# Side-chain recognition between an antibody Fv and a DUF1918 domain-containing protein

The target is a DUF1918 domain-containing protein, represented here by a short, strongly acidic chain.

Target sequence: MSFEEDDVVVLHDEHSDFDGEQGTVTQIVETMFGDANYTVSFEDGQETGVPEDNLEAADEAEDDESDADEE

Its binding site combines strands, loops and a little helix. The binder is an antibody Fv with a heavy chain (HC) and a light chain (LC).

Starting design: VH: QVQLVQSGAEVKKPGASVKVSCKASGYTFTSYRMNWVRQAPRQGLEWMGMISPKDGDPRYAQKFKDRVTMTRDTSTSTVYMELSSLRSEDTAVYYCARLDLNITRLALDYWGQGTLVTVSS VL: DIVMTQTPLSLSVTPGQPASISCRSSESLKYLLGLTFLYWYLHKPGQPPQLLIYLASNRASGVPDRFSGSGSGTDFTLKISRVEAEDVGVYYCMQTFSGYLTFGGGTKVEIK

Predicted structure:
Amino acid sequence: MSFEEDDVVVLHDEHSDFDGEQGTVTQIVETMFGDANYTVSFEDGQETGVPEDNLEAADEAEDDESDADEE
Amino acid sequence: QVQLVQSGAEVKKPGASVKVSCKASGYTFTSYRMNWVRQAPRQGLEWMGMISPKDGDPRYAQKFKDRVTMTRDTSTSTVYMELSSLRSEDTAVYYCARLDLNITRLALDYWGQGTLVTVSS
Amino acid sequence: DIVMTQTPLSLSVTPGQPASISCRSSESLKYLLGLTFLYWYLHKPGQPPQLLIYLASNRASGVPDRFSGSGSGTDFTLKISRVEAEDVGVYYCMQTFSGYLTFGGGTKVEIK
């Protein structure tokens, strides 16, 4: 599953202070292996270099209203 | 606790094949690429290739592409490296090592204990 | 293939003295976002290789601060401010920039 800018996601990275938190995708870059890496913004910071497998769509995790308030 | 546990030492004759296993535990097996690196006596570290455990897609160093096959079994969290048409210069310690796919790291961070393969007549 | 060239091939160091190891890549290892895909490993006798430095200058977890990495582009240096007996082994630089990993030829560090 791939993500796009402004997608709401949950981070799964036990090495991050934001592990288990919900954030917003703000940037996408491609690695030399052809895989996307994401920047995810949270209330108190951001994570860069996040591979797709460390992210879960917020509506698949616990809350499927991630896009409801954008308008 | 990340662990990579490799199969035991092997003695082979020239022309044979060897298949070395690397069983992973303590992390999500499909989230890291697995690599094979060898060291022959009195020589440096030499990368042989990698495999994505998620889809089984391998990438081989040019030197080995015609003789190496890497596979995986997601049900046992195990990768395999098979090297065919063995020669005496293939005598080496073979390591598996996982690659962190986070672009802000992208390192071989955990290594197996190594498997000695001896090729002699 | 990106060729990684290390100098010197070996060092014999009196304990407590500094050591410096150079690595040169055949191509720049600098990528987008300012990331430099250069790594240092130590291969001690009887052990698997150990990551010391990632992205040219960052110490891996548990690595003493007497180890430091520097450089960018094609020229890189690993420094050990005071060599200890436990630092004996062969040091390798490695790159991931091309998506095909290559190691330098190694630098053997011995005590006196």

The site includes the loop residues Asp13, Met32, Phe33 and Pro51, the strand residues Thr31, Asp35, Asn37 and Thr48 to Val50, and the helical Asp53 and Asn54. Binder residues are always marked HC or LC, and unmarked residues belong to the target. Numbering is sequential along each chain.

All structures and binding outcomes here are computer predictions, not measurements. Each round alters the working design, the best variant so far, and is compared with it.

## Round 1: HC R59K

Lysine in place of this CDR-H2 arginine is expected to leave affinity about the same. HC Arg59 rests against Phe33, whereas lysine keeps the charge but only grazes the ring. That close contact appears dispensable, and the starting design remains the working design.

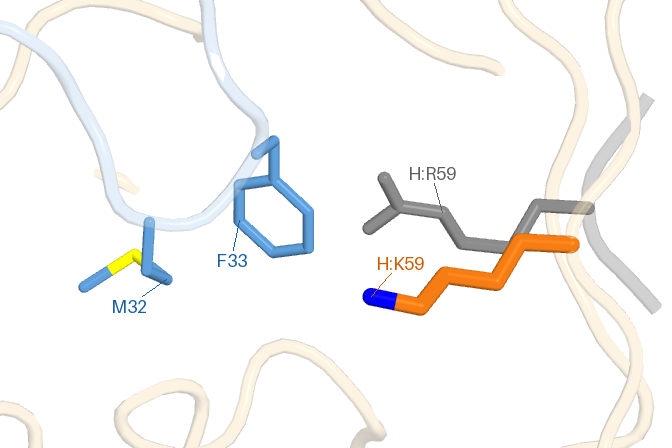
HC R59K is shown with the old side chain in gray, the new one in orange, and target Met32 and Phe33 in blue. Dashes in these pictures mark polar contacts in a single prediction; the description keeps to bonds found in a majority of the models.

## Round 2: HC R33Y

This CDR-H1 substitution is predicted neither to stabilize nor to destabilize the complex. HC Arg33 lies against Phe33 and forms a salt bridge with Asp35. Tyrosine keeps the ring contact and hydrogen-bonds to Asp35, apparently an even trade. Arginine stays.

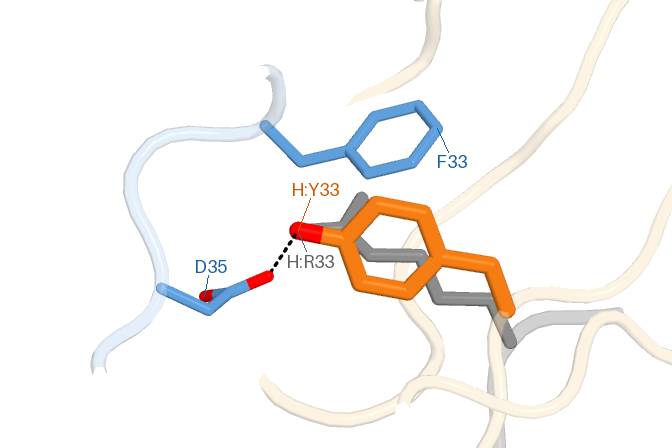
HC R33Y appears beside target Phe33 and Asp35.

## Round 3: HC T104S / LC G99F

Together, these changes in CDR-H3 and CDR-L3 are expected to reduce affinity. HC Thr104 only brushes Thr48, as LC Gly99 does Met32 and Phe33. The variant cannot be placed reliably on the target. A ring replacing glycine might crowd the interface, but neither substitution is tested alone, and both are dropped.

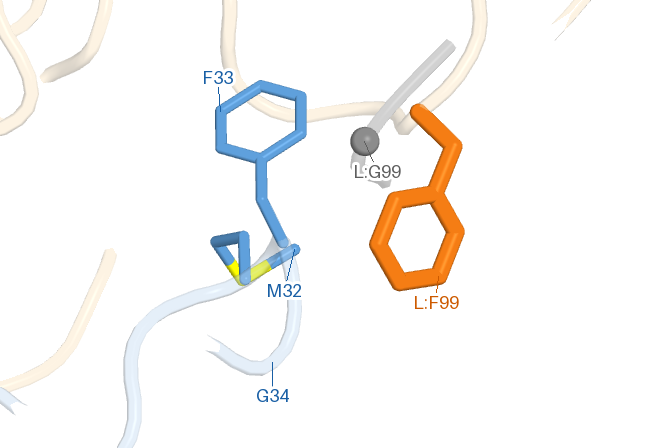
LC G99F is drawn with target Met32, Phe33 and Gly34.

## Round 4: HC R105H / LC F37L

Predicted affinity is essentially unchanged by this pair, which is not retained. Neither arginine nor histidine at HC 105 in CDR-H3 holds a lasting contact. In CDR-L1, the smaller leucine gives up most of the contact between LC Phe37 and Met32. HC Leu101 meanwhile settles against Asp35, possibly compensating.

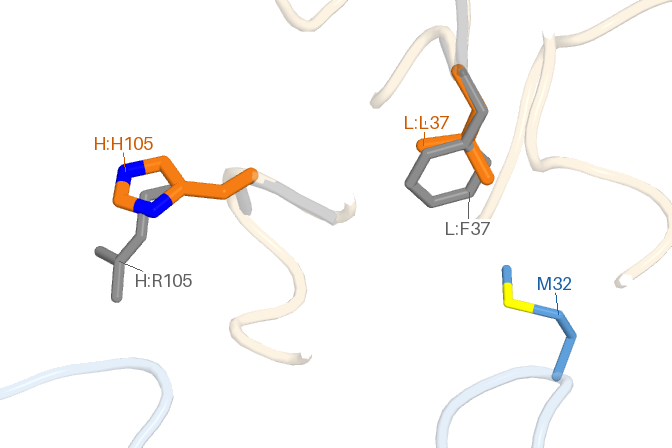
LC F37L and HC R105H are shown with target Met32, the old binder superposed on the new pose.

## Round 5: HC L101I/I103D

This CDR-H3 variant is expected to be a weaker binder and is set aside. HC Leu101 merely skims Asp35 and Asn37, but HC Ile103 sits against Thr31 and Asn37 and hydrogen-bonds to the latter through its backbone. The variant has no dependable pose. Trading a nonpolar contact for a carboxylate on an acidic target is a plausible cost.

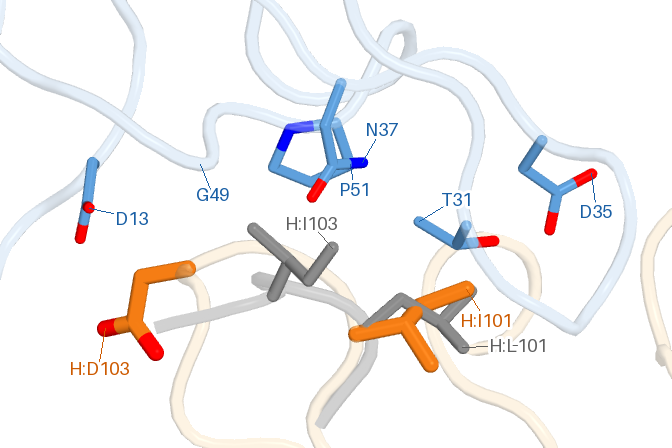
HC I103D and L101I are overlaid on the earlier pose, near target Thr31, Asp35 and Asn37.

## Round 6: HC R59V/I103Q

The two substitutions are predicted to destabilize the complex. They replace the CDR-H2 arginine that meets Phe33 and the CDR-H3 isoleucine that meets Thr31 and Asn37. The new contacts are uncertain, and this round cannot apportion the loss. Neither is kept.

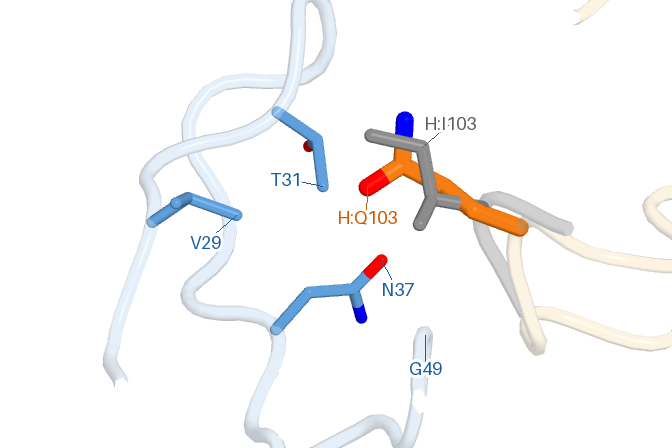
HC I103Q appears with target Val29, Thr31, Asn37 and Gly49.

## Round 7: HC I103Q

On its own, glutamine at HC 103 is expected to reduce affinity, so isoleucine stays. Again no trustworthy pose emerges. With the substitution isolated, a reasonable inference is that the surface at Thr31 and Asn37 prefers hydrocarbon to an amide, which is costly to take out of water.

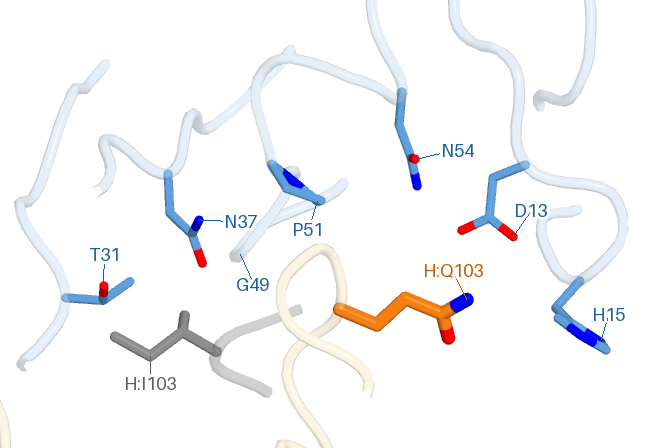
HC I103Q is laid onto the earlier pose among target residues including Thr31, Asn37 and Gly49.

## Round 8: HC L106G

Glycine at this CDR-H3 position is predicted to destabilize the complex and is not adopted. HC Leu106 leans on Met32 and Phe33. Although the variant's placement is unresolved, removing the side chain presumably sacrifices that hydrophobic contact and may loosen the loop.

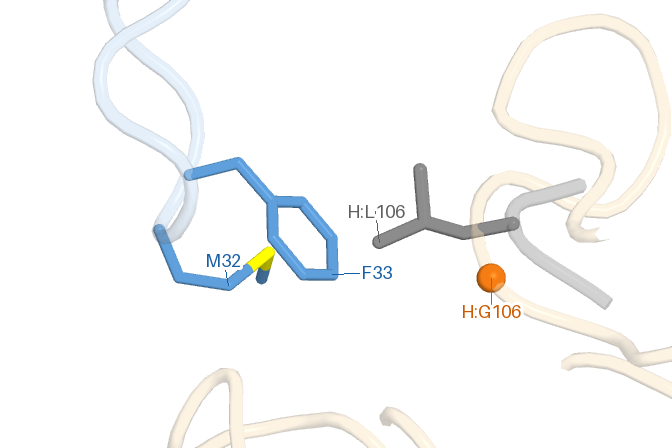
HC L106G is superposed on the earlier pose beside target Met32 and Phe33.

## Round 9: HC M50W/L101Q

The expected result is an about equally strong binder, and the working design stands. In CDR-H2, HC Met50 touches Phe33, while tryptophan finds no steady partner. HC Gln101 reaches Pro51, HC Ser31 engages Asp53, and HC Arg98 pairs with Glu14. These gains seem to be offset as HC Ile103 loses its backbone bond to Asn37 and HC Leu106 leaves Met32.

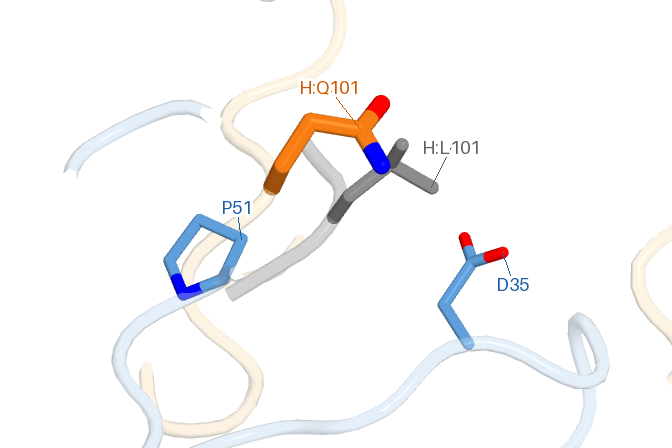
HC L101Q is shown with target Asp35 and Pro51.

## Round 10: HC K54D/I103H

Reduced affinity is predicted for this pair, so it is discarded. HC Lys54 in CDR-H2 forms a salt bridge with Asp53, which aspartate would tend to repel. Histidine puts a polar ring where HC Ile103 meets Thr31 and Asn37. Either could hurt, and no reliable pose distinguishes them.

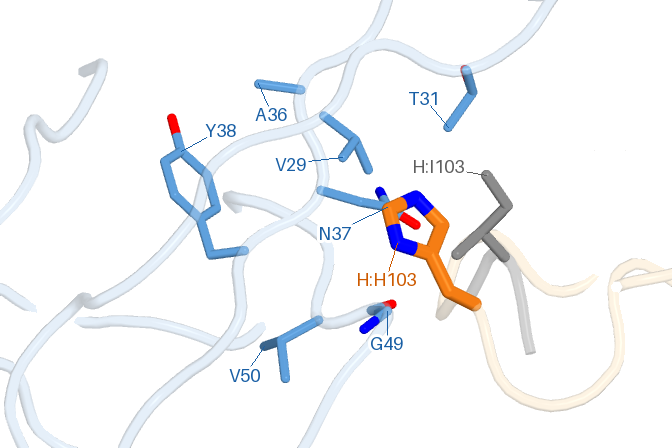
HC I103H is overlaid on the earlier pose near target Val29, Thr31, Asn37 and Gly49.

## Round 11: HC I103L

Leucine at HC 103 is predicted to stabilize the complex greatly, and it enters the working design. It keeps the contacts with Thr31 and Asn37, adds Met32 and Gly49, and makes a backbone-to-backbone hydrogen bond with Gly49 in place of the bond to Asn37.

Elsewhere, HC Arg59 hydrogen-bonds to the Met32 backbone, HC Arg105 pairs with Asp13, HC Asn102 shifts its packing from Gly49 to Pro51, and HC Leu106 releases Phe33. Because leucine and isoleucine are isomers, shape is the likely cause: moving the branch away from the backbone may let the loop seat more closely.

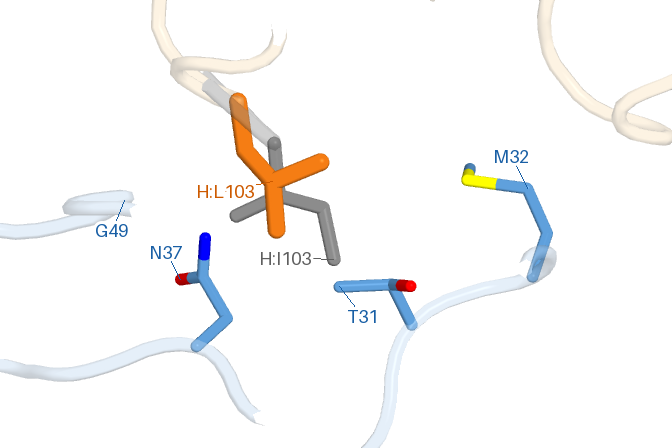
HC I103L is drawn with target Thr31, Met32, Asn37 and Gly49.

## Round 12: HC S31N/N102E

This variant is expected to be a far weaker binder and goes no further. HC Ser31 in CDR-H1 scarcely reaches Asp53, whereas HC Asn102 in CDR-H3 hydrogen-bonds to the Gly49 backbone and touches Pro51. The new arrangement is uncertain. Repulsion between glutamate and nearby Asp13 is plausible, although HC S31N may contribute.

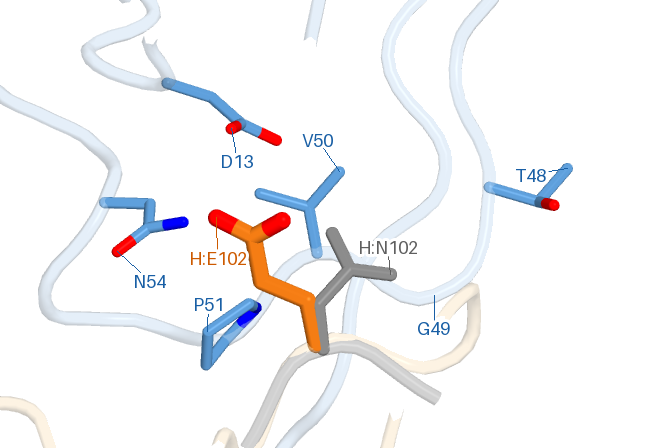
HC N102E is laid onto the earlier pose near target Asp13, Gly49 and Pro51.

## Round 13: HC S52N/N102Y

These substitutions are expected to enhance affinity, and both are carried forward. HC Tyr102 trades the hydrogen bond to Gly49 for one to Asp13 and spreads across Asp13, Gly49, Val50, Pro51 and Asn54. HC Ser31 closes on Asp53, while HC Arg105 loses contact with His15. Neither residue at HC 52 in CDR-H2 steadily touches the target, so tyrosine is the likelier contributor, though the pairing leaves that unproven.

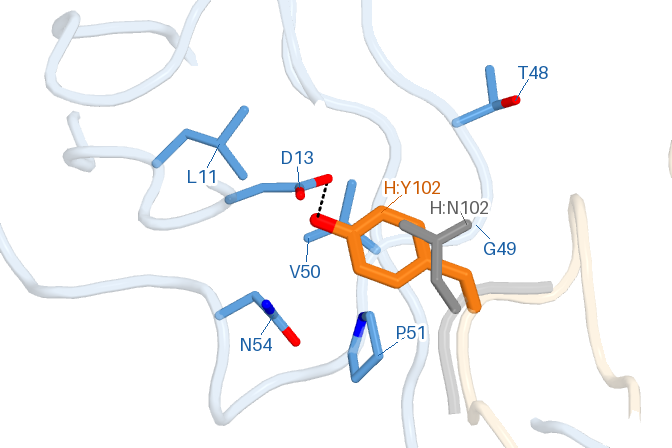
HC N102Y appears with target Asp13, Gly49, Val50, Pro51 and Asn54.

## Round 14: HC Y102R

Arginine here is predicted to destabilize the complex severely, so tyrosine remains. It forms a salt bridge with Asp13 and keeps Pro51, but gives up Gly49, Val50 and Asn54. HC Leu101 also loses Pro51, and new contacts from HC Leu103 and LC Leu101 do not make up the difference. Broad coverage by a ring apparently matters more here than complementary charge.

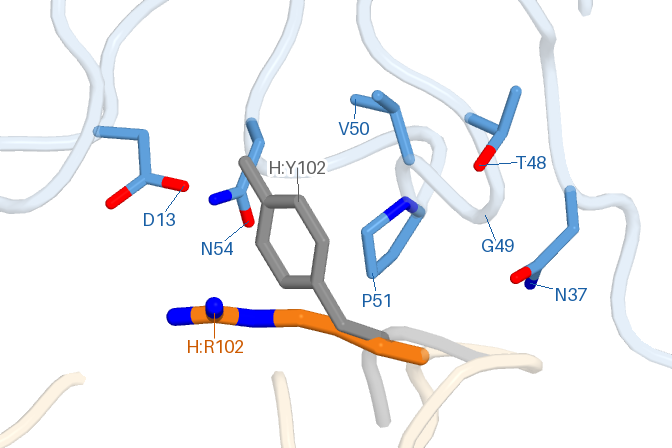
HC Y102R is shown among target Asp13, Gly49, Val50, Pro51 and Asn54.

## Round 15: HC D100N/A107P

A weaker binder is expected from this CDR-H3 pair, which is left behind. Neither position holds a target contact before or after, so any explanation is indirect: proline or the lost charge may reshape the loop. HC Arg59 loses Phe33 and HC Leu106 loses Met32, although HC Arg105 gains a salt bridge with Glu47 and LC Leu101 meets Phe33.

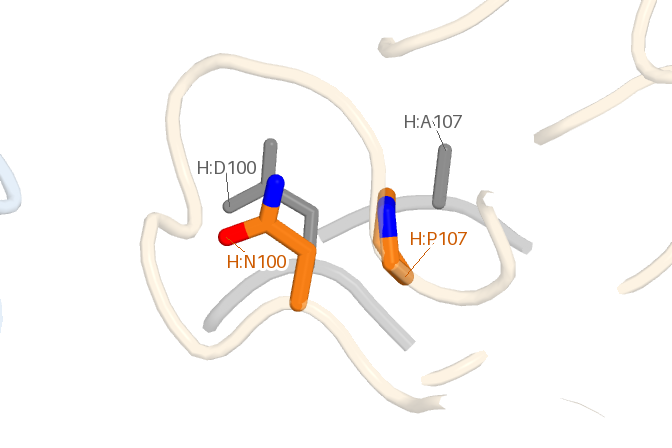
HC D100N and A107P are shown with no target residue close enough to draw.

## Round 16: HC Y102H/R105D

The combination is expected to reduce affinity and is not kept. Histidine preserves the Asp13 hydrogen bond and the Pro51 contact but covers less than tyrosine. Aspartate at HC 105 removes the salt bridge to Asp13. HC Leu103 also loses Thr31, while LC Leu101 gains Phe33. The smaller ring and the reversed charge may both contribute.

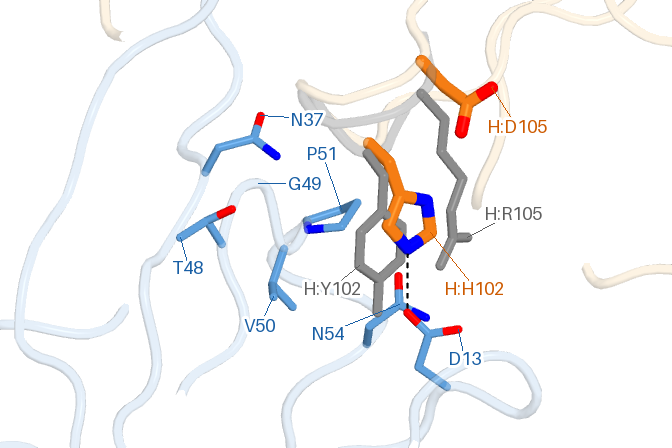
HC Y102H and R105D are drawn with target residues including Asp13, Pro51 and Asn54.

## Round 17: HC T30D/Y102R

A large loss of affinity is predicted, leaving the working design unchanged. HC Thr30 in CDR-H1 lightly touches Asp53, and aspartate brings a like charge close to it. HC Arg102 retains only Pro51, with no Asp13 salt bridge this time. Arginine alone is already very costly in round 14, so any added penalty from repulsion is unclear.

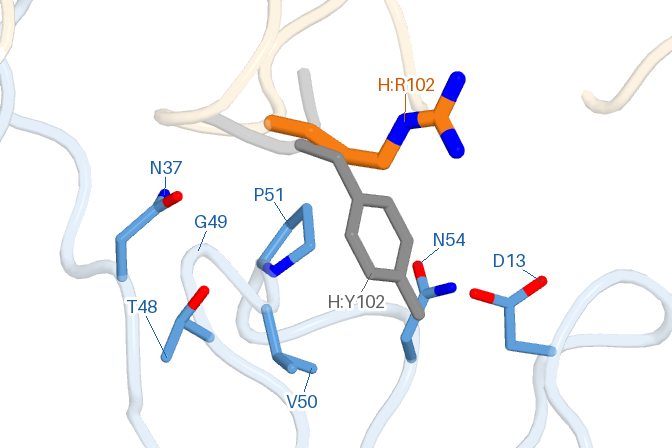
HC Y102R appears near target Asp13, Val50, Pro51 and Asn54.

## Round 18: HC L106F / LC F97A

This pair is predicted to stabilize the complex, and both substitutions join the working design. HC Leu106 touches only Met32, whereas phenylalanine spans Met32 and Phe33. LC 97 in CDR-L3 just grazes Met32 with either side chain. HC Leu101 gains Phe33 and LC Leu32 gains Thr31 and Met32, while LC Tyr31 loses its hydrogen bond to the Glu30 backbone. Removing one ring may make room for the other, but their effects are not separated.

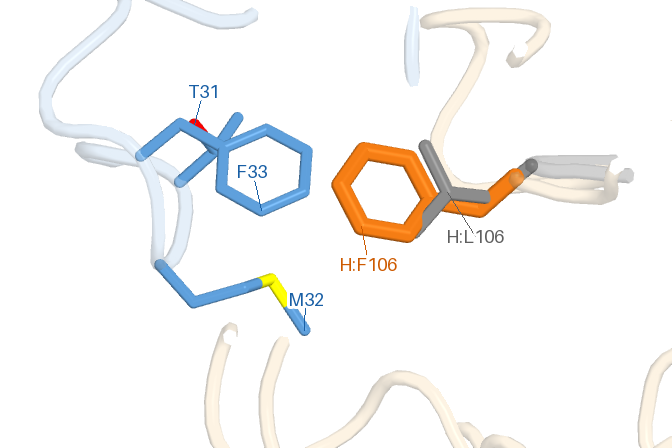
HC L106F is shown with target Thr31, Met32 and Phe33.

## The resulting design

The best design of the series carries HC S52N/N102Y/I103L/L106F and LC F97A. It is expected to be a far stronger binder than the starting design, and its interface is modelled with confidence.

Final design: VH: QVQLVQSGAEVKKPGASVKVSCKASGYTFTSYRMNWVRQAPRQGLEWMGMINPKDGDPRYAQKFKDRVTMTRDTSTSTVYMELSSLRSEDTAVYYCARLDLYLTRFALDYWGQGTLVTVSS VL: DIVMTQTPLSLSVTPGQPASISCRSSESLKYLLGLTFLYWYLHKPGQPPQLLIYLASNRASGVPDRFSGSGSGTDFTLKISRVEAEDVGVYYCMQTASGYLTFGGGTKVEIK

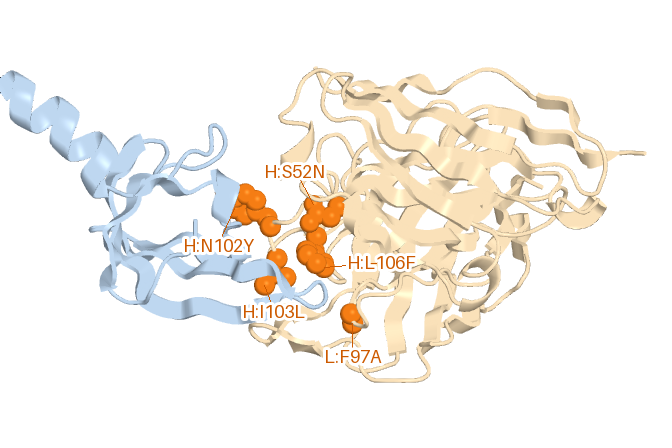
The whole final complex shows the target in pale blue and the binder in pale orange, with side chains that differ from the start as orange spheres.

## What this target wants from a binder

Despite the target's acidity, the predictions favor a largely nonpolar and aromatic CDR-H3 contact surface. At HC 103 they prefer leucine, lying against Thr31 and Asn37 with its backbone bonded to Gly49. At HC 102 they prefer tyrosine, which covers Val50, Pro51 and Asn54 while hydrogen-bonding to Asp13.

They also favor enclosing Met32 and Phe33. HC Phe106, introduced together with LC Ala97, touches both. LC Tyr31, LC Leu32 and LC Phe37 surround Met32, and HC positions 33, 50, 59, 99 and 101 surround Phe33, several of them tolerating alternatives. Asp35 accepts either a salt bridge or a hydrogen bond from HC 33, and Asp53 pairs with HC Lys54 and HC Ser31.

The predictions argue against polar residues at HC 103, arginine at HC 102 and glycine at HC 106. Paired substitutions suggest, less firmly, avoiding new carboxylates near Asp13 or Asp53, bulk at LC 99, and changes at HC 100 and HC 107 that could disturb the shape of CDR-H3.